# Designing a minibinder against small ribosomal subunit protein uS5

The site on uS5, a protein of the small ribosomal subunit, poses a mixed chemical problem. An exposed β-strand offers backbone hydrogen bonds, a neighbouring helix offers nonpolar surface, and charges of both signs lie around them. Here an 88-residue minibinder is varied to explore what suits this surface. Nothing was measured: every structure and outcome comes from computational prediction.

Target sequence: MKTKGPEYIEQTIHVNRVAKVVKGGRRFSFNALVAAGDGMGRVGVGLGKANEITDAIRKATESAKRSMIRIPLLRGTIPFEVHGKYGAGYIVLKPASPGTGVIAGGPVRAIMESAGIRDILAKSLGSNNPHNLVKATMKGLEQLESAREVAKRRGISVNQLFGIESNGHGKETEDNAGEKPDREPTEA

Starting binder: MDLTLEELERLAEYLFDEKGADKVVFYVDGRPIVFVRRPGEPARISYREPGSSEIIHEEYDDFKEALEVLLDLLNESKDGFGFRIFRR

Modelled complex:
Amino acid sequence: MKTKGPEYIEQTIHVNRVAKVVKGGRRFSFNALVAAGDGMGRVGVGLGKANEITDAIRKATESAKRSMIRIPLLRGTIPFEVHGKYGAGYIVLKPASPGTGVIAGGPVRAIMESAGIRDILAKSLGSNNPHNLVKATMKGLEQLESAREVAKRRGISVNQLFGIESNGHGKETEDNAGEKPDREPTEA
Amino acid sequence: MDLTLEELERLAEYLFDEKGADKVVFYVDGRPIVFVRRPGEPARISYREPGSSEIIHEEYDDFKEALEVLLDLLNESKDGFGFRIFRR
């Protein structure tokens, strides 16, 4: 029986077969790499490994949901340029104006879309291996999460911290104010 | 990728039956393959041949035949594939 739960954005970034060499020859399993997010600033990536393809995907999906971070989003984009590195992976993420769209390769696009980013410029300057690239992307996004915490300590918005919107008095909306994952993700 | 038909059948069962999808877009080397399954309708698959700007649209009354076509497309890449599901 299916129940309607909260809508998550889930994308399987990559599924591949993996061979192991064991005493009796070669054995096979699957790796799956999944991005999951709420479309409103929460996003995570997860890795799963199993002998069966659907089990690998399920494990990766659950891992992605458990690893979500919350990033500040400003009018569908990120507040400032970040660089993420992991292994040979190197990604540059630049804010973009409304209407630009998500300019990114497949693995990075999946993460941006799951996070609810509508406009961004992403450029890979290193390895395009999906595992390194997605981890590098998350390392970049973690800097945005850290900036959110700094702004919180100072009692200002992320916009005010970096001078993106100079008029912070009188405005009722703060893009990252009070938005934390207060509820567990659904099992969906 | 050397996916077997049995493995793809299990994946299709997961996507269309368990997750409730009626459309899945697969990505093979960045190239989209659109696969649609709705009750009471032929399965549909849309894809582009390598090196062509033309999009091929095919329909199959036999779902297993549609999966065999999808299997060939997914196995064109050594690197594997990604996908995104869509629900009504």

The binder meets the target through its N-terminus, first helix and fifth strand. Each candidate is compared with the parent sequence, meaning the best design so far. Substitutions are always in the binder.

## The first helix and the approach to the fifth strand

The first candidate is Glu7Lys + Arg10Ile. In the parent, Glu7 forms a salt bridge with target Arg17 and rests against target Phe30, while Arg10 pairs with target Glu52. The predicted effect is strongly negative, and no reliable complex emerges. Lysine would bring a positive charge near Arg17 and isoleucine cannot form a salt bridge, so either could be responsible.

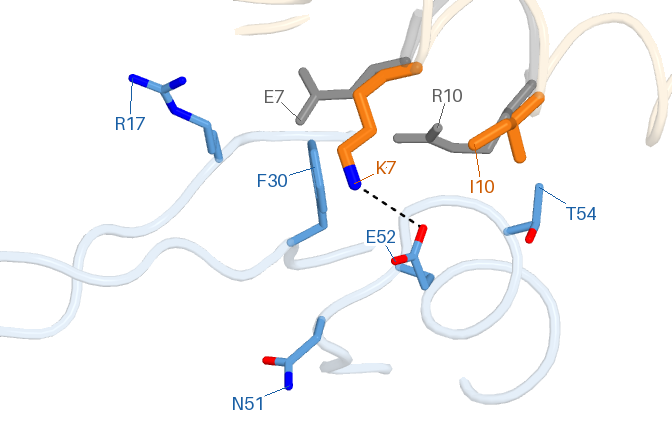
Glu7Lys + Arg10Ile near target Arg17, Phe30 and Glu52, with old side chains in gray, new ones in orange and target residues in blue. Only one of the repeated predictions is pictured each time, with dashes for its possible hydrogen bonds; the text goes by what most predictions agree on, which may be fewer bonds.

Glu7Phe + Gly80Trp replaces the same glutamate, together with a loop glycine that grazes target His14 and Val15. This candidate ranks far lower, again without a dependable binding mode. Phenylalanine cannot preserve the salt bridge to Arg17, and tryptophan may be too bulky for the loop.

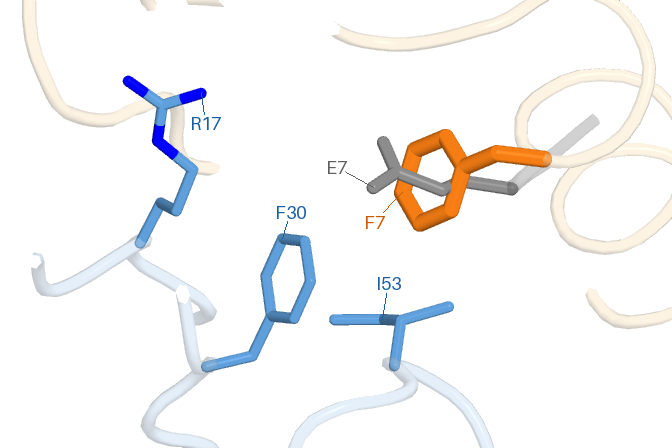
Glu7Phe with target Arg17, Phe30 and Ile53.

Asp79Glu + Gly82Ser alters a loop residue that hydrogen-bonds to target His14 through a backbone contact, and a strand glycine that skims target Thr12, Ile13 and His14. It scores far below the parent, and its placement is uncertain. Both substitutions add atoms where the chains run close together, so crowding is one possible cause.

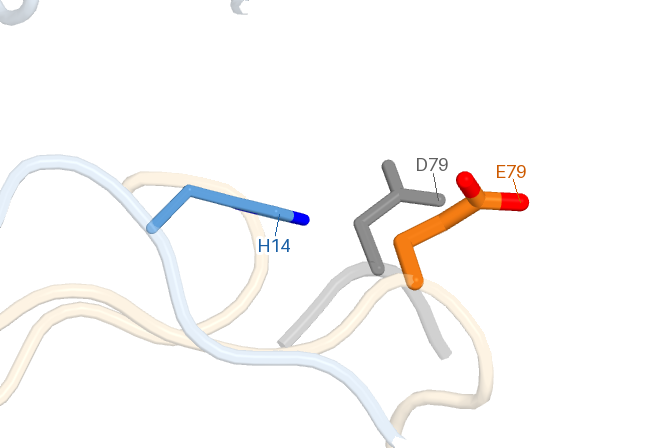
Asp79Glu beside target His14.

## The binder's body and the strand pairing

Arg48Tyr + Phe63Val changes the third strand and second helix, at positions without lasting target contact. The predicted effect is positive, and this candidate becomes the parent. Neither new residue engages the target steadily, so contacts do not explain the gain; an effect on the binder's own fold is possible.

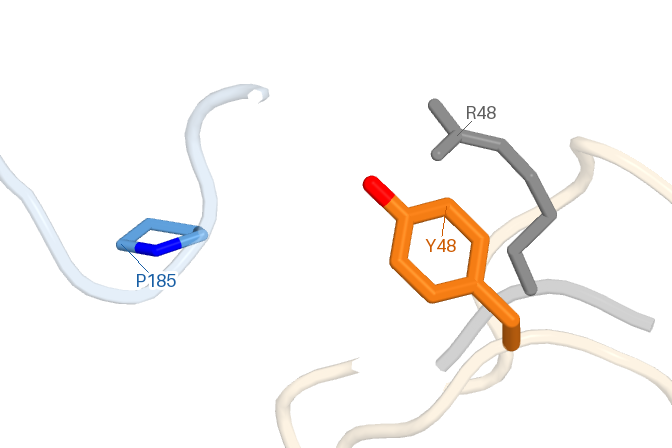
Arg48Tyr, with target Pro185 nearby.

In Arg10Leu + Phe81Lys, the binder's partner for target Glu52 changes along with Phe81, which pairs backbone to backbone with target Val15 and also leans on it. The candidate ranks much lower and has no trustworthy docked arrangement. Besides the forfeited salt bridge, a charged lysine probably suits the nonpolar surface of Val15 poorly.

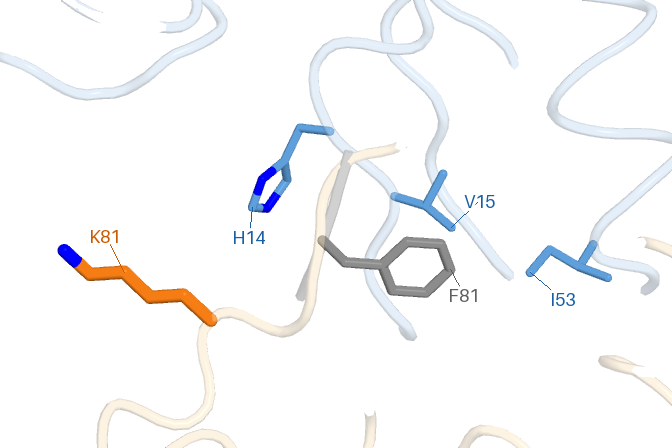
Phe81Lys laid onto the earlier design's pose, with target His14, Val15 and Ile53.

Ser46Ala + Glu68Ala also lies in the third strand and second helix, where neither original residue holds a target contact. It scores above the parent and is carried forward. The alanines likewise stay clear of the target. Alanine favors helices, which might help at position 68, but the two contributions cannot be separated.

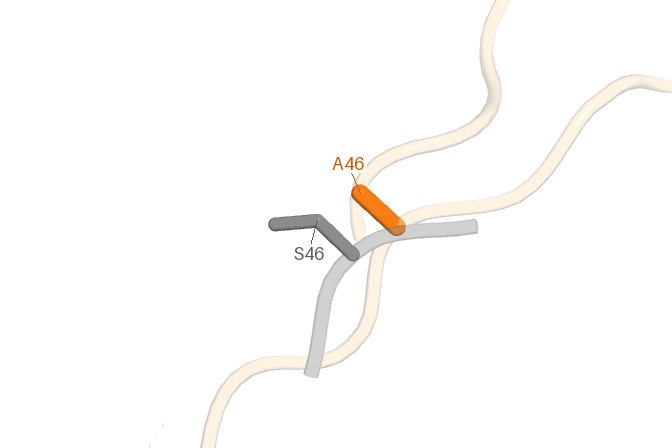
Ser46Ala, with no target residue close enough to draw.

## The nonpolar contacts and their charged border

Leu11Met + Asp79Gly replaces a first-helix leucine that sits against target Ile53, and the aspartate bonded to target His14. The predicted effect is large and negative. Yet Met11 reaches both Ile53 and Ile57 of the target, and Gly79 keeps the backbone hydrogen bond. The contacts therefore leave the loss unexplained, although both new residues are more flexible than the old.

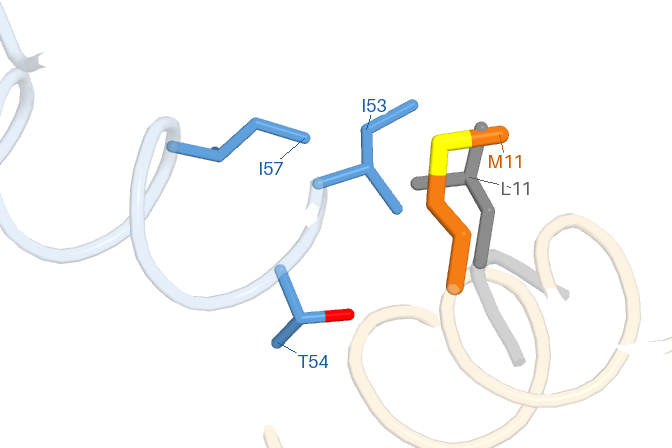
Leu11Met against target Ile53, Thr54 and Ile57.

Glu18Asp + Phe81Leu shortens the glutamate that pairs with target Arg58 and removes the ring lying on target Val15. This candidate scores well below the parent. Asp18 makes no persistent contact, Leu81 retains only the backbone pairing, and binder Met1 leaves target Phe30. Although charge and nonpolar character are conserved, the smaller side chains apparently cannot reach their partners.

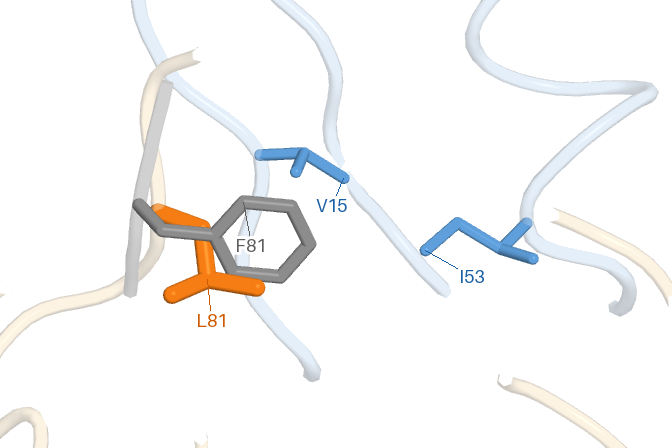
Phe81Leu near target Val15 and Ile53.

Glu7Asn + Lys19Tyr neutralizes the binder residues that form salt bridges with target Arg17 and Glu10, respectively. It ranks far lower. Asn7 still touches target Phe30 but loses the salt bridge, and Tyr19 only brushes Glu10. Elsewhere, binder Met1 loses Phe30 and binder Tyr14 loses target Ile57, suggesting that these charge pairs help seat the whole helix.

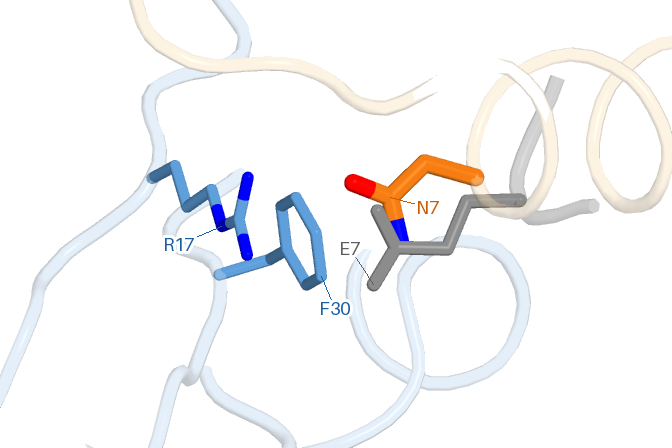
Glu7Asn with target Arg17 and Phe30.

## The outer strands and the helix face

Ile55Val + His57Tyr modifies the binder's fourth strand, at positions with no regular target contact. The predicted effect is negative. The new side chains make no steady contact either, but the binder shifts on the target, perhaps through altered packing within its own sheet.

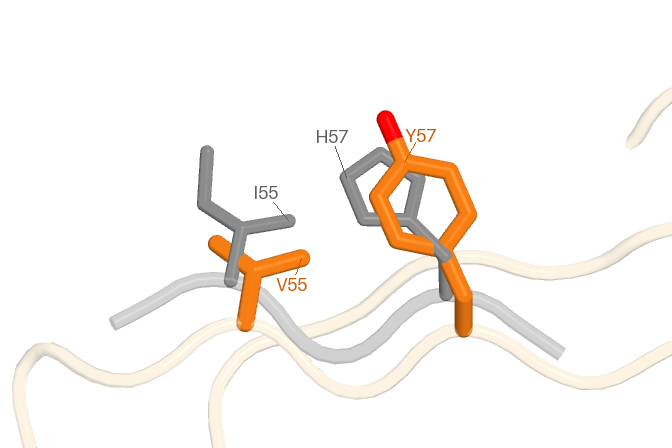
Ile55Val + His57Tyr, with no target residue within drawing range.

Lys19Arg + Asp72Arg exchanges the lysine paired with target Glu10 and reverses a second-helix charge that has no stable target partner. The candidate ranks higher and becomes the parent. Arg19 maintains the salt bridge, while Arg72 gains no lasting contact. Either arginine's broader charged group at position 19 or the binder's more positive overall charge might contribute.

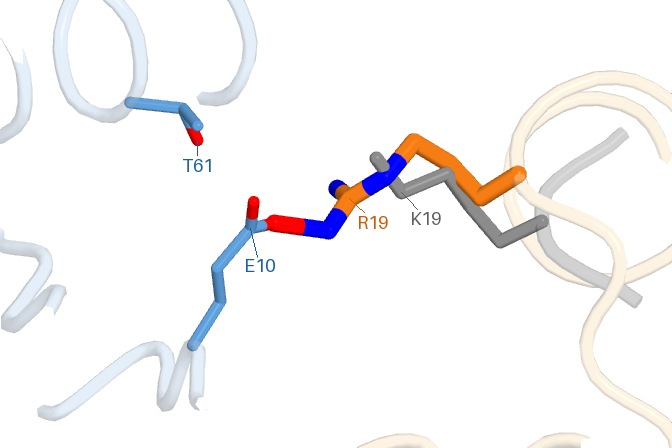
Lys19Arg with target Glu10 and Thr61.

Leu11Tyr + Arg84Lys changes the leucine on target Ile53 and a fifth-strand arginine that lies against target Gln11 and pairs with target Glu113. It scores far below the parent, with no convincing complex. Tyrosine may fit poorly between the helices, and lysine, though still positive, has less reach than arginine.

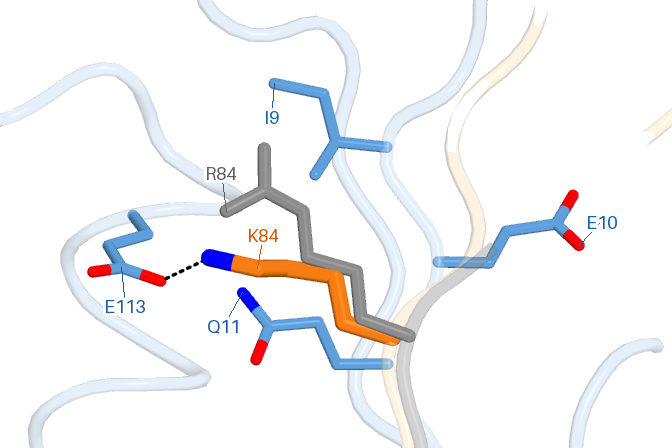
Arg84Lys among target Ile9, Glu10, Gln11 and Glu113.

Glu49Lys + Ser53Asp redistributes charge at binder loop positions that do not steadily touch the target. The predicted effect is essentially neutral, and the parent is retained. Both new residues remain unengaged, consistent with an exposed, tolerant loop.

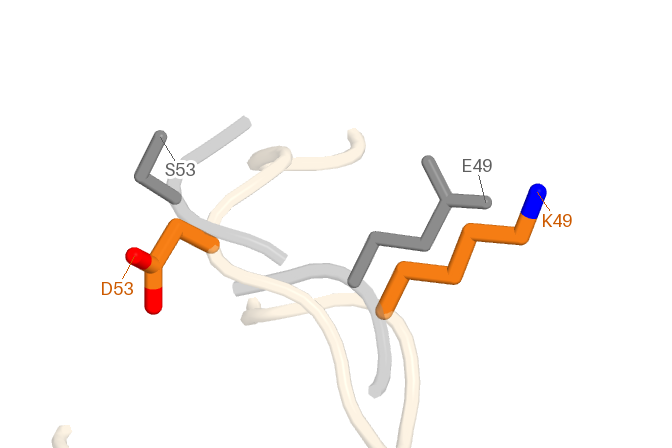
Glu49Lys + Ser53Asp, with no target residue near enough to show.

Leu11Lys + Arg19Gln replaces the binder's contacts with target Ile53 and Glu10. The predicted effect is sharply negative, and the binder finds no well-defined position. A charge facing isoleucine and a neutral amide facing glutamate are both plausible causes.

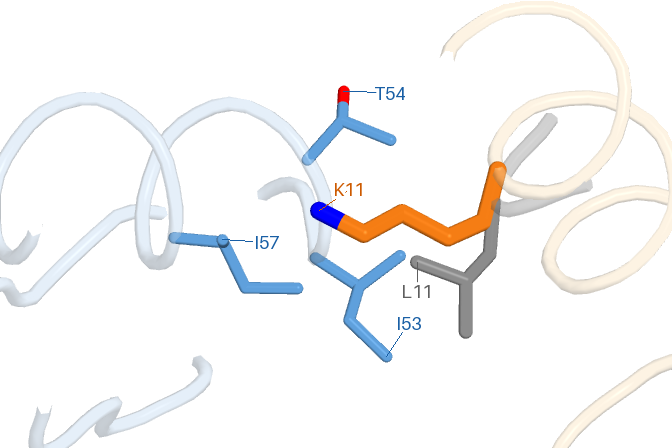
Leu11Lys laid onto the earlier design's pose, with target Ile53, Thr54 and Ile57.

Tyr14Arg + Gly82Ser changes the first-helix tyrosine that covers target Thr54, Ile57 and Arg58, and the glycine skimming the target strand. The candidate ranks much lower. Arg14 retains only Thr54, Ser82 settles against target Ile13, and binder Glu18 loses its salt bridge to Arg58. Arginine probably covers this surface poorly and may repel Arg58, although the serine, present in an earlier low-ranking candidate, may share the blame.

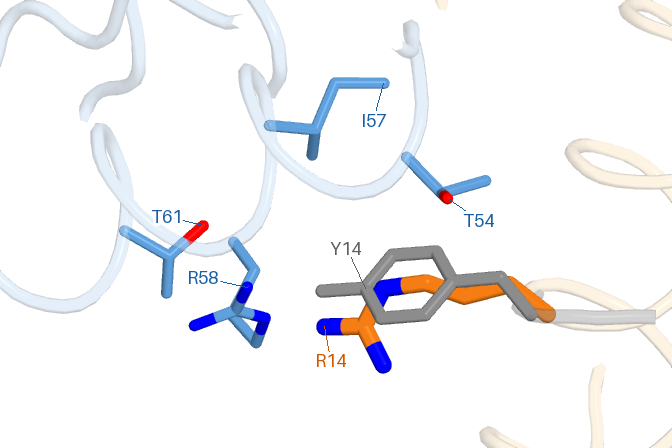
Tyr14Arg facing target Thr54, Ile57, Arg58 and Thr61.

Arg19Lys + Val69Ala restores lysine opposite target Glu10 and trims a second-helix valine with no sustained target contact. It scores about level with the parent, which is kept. Lys19 preserves the salt bridge, Ala69 remains unengaged, and binder Arg10 regains its pairing with target Glu52. Either positive residue thus seems adequate at position 19, which hints, without proving, that Asp72Arg contributed to the earlier gain.

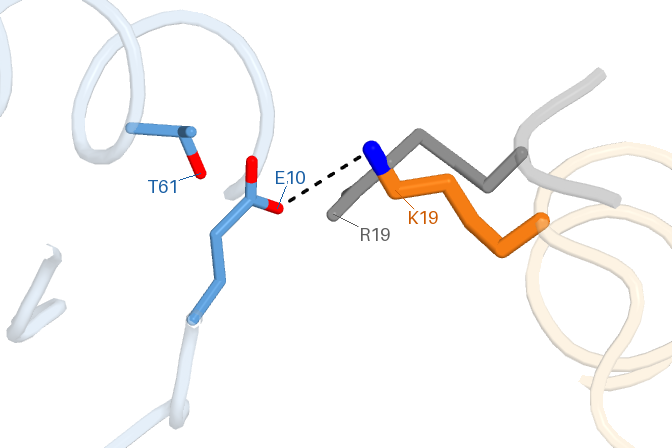
Arg19Lys with target Glu10 and Thr61.

## The complete interface

The best design carries Ser46Ala + Arg48Tyr + Phe63Val + Glu68Ala + Lys19Arg + Asp72Arg. It ranks far above the starting binder, and its interface is predicted with confidence.

Final binder: MDLTLEELERLAEYLFDERGADKVVFYVDGRPIVFVRRPGEPARIAYYEPGSSEIIHEEYDDVKEALAVLLRLLNESKDGFGFRIFRR

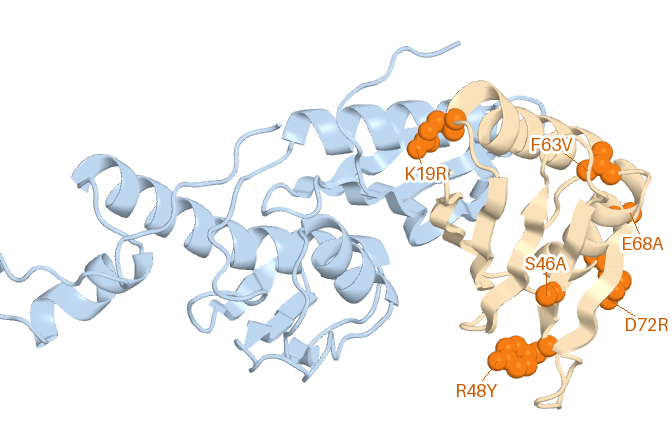
The final complex, with the target in pale blue, the binder in pale orange and side chains that differ from the start as orange spheres.

Because substitutions came in pairs, preferences at single positions remain inferences. The predictions favor a binder strand that pairs with the target backbone at Val15 and Thr12, through Phe81 and Phe83. These aromatic side chains also cover target Ile53 and Ile57, alongside the nonpolar Leu11 and aromatic Tyr14 of the first helix. Binder Met1 and Leu3 rest on target Phe30, while Asp2 and Asp79 make backbone hydrogen bonds to target Arg17 and His14.

Around this core, the predictions favor complementary charges with sufficient reach: glutamate at binder positions 7 and 18 for target Arg17 and Arg58, arginine or lysine at 19 for target Glu10, and arginine at 84 for target Glu113. The Arg10 bridge to target Glu52 appears dispensable, since the best design lacks it.

They disfavor charges on the nonpolar patch, neutralized or shortened partners for the retained salt bridges, and larger residues at Gly80 and Gly82. Every predicted gain comes from keeping the interface chemistry intact while changing the binder's supporting structure.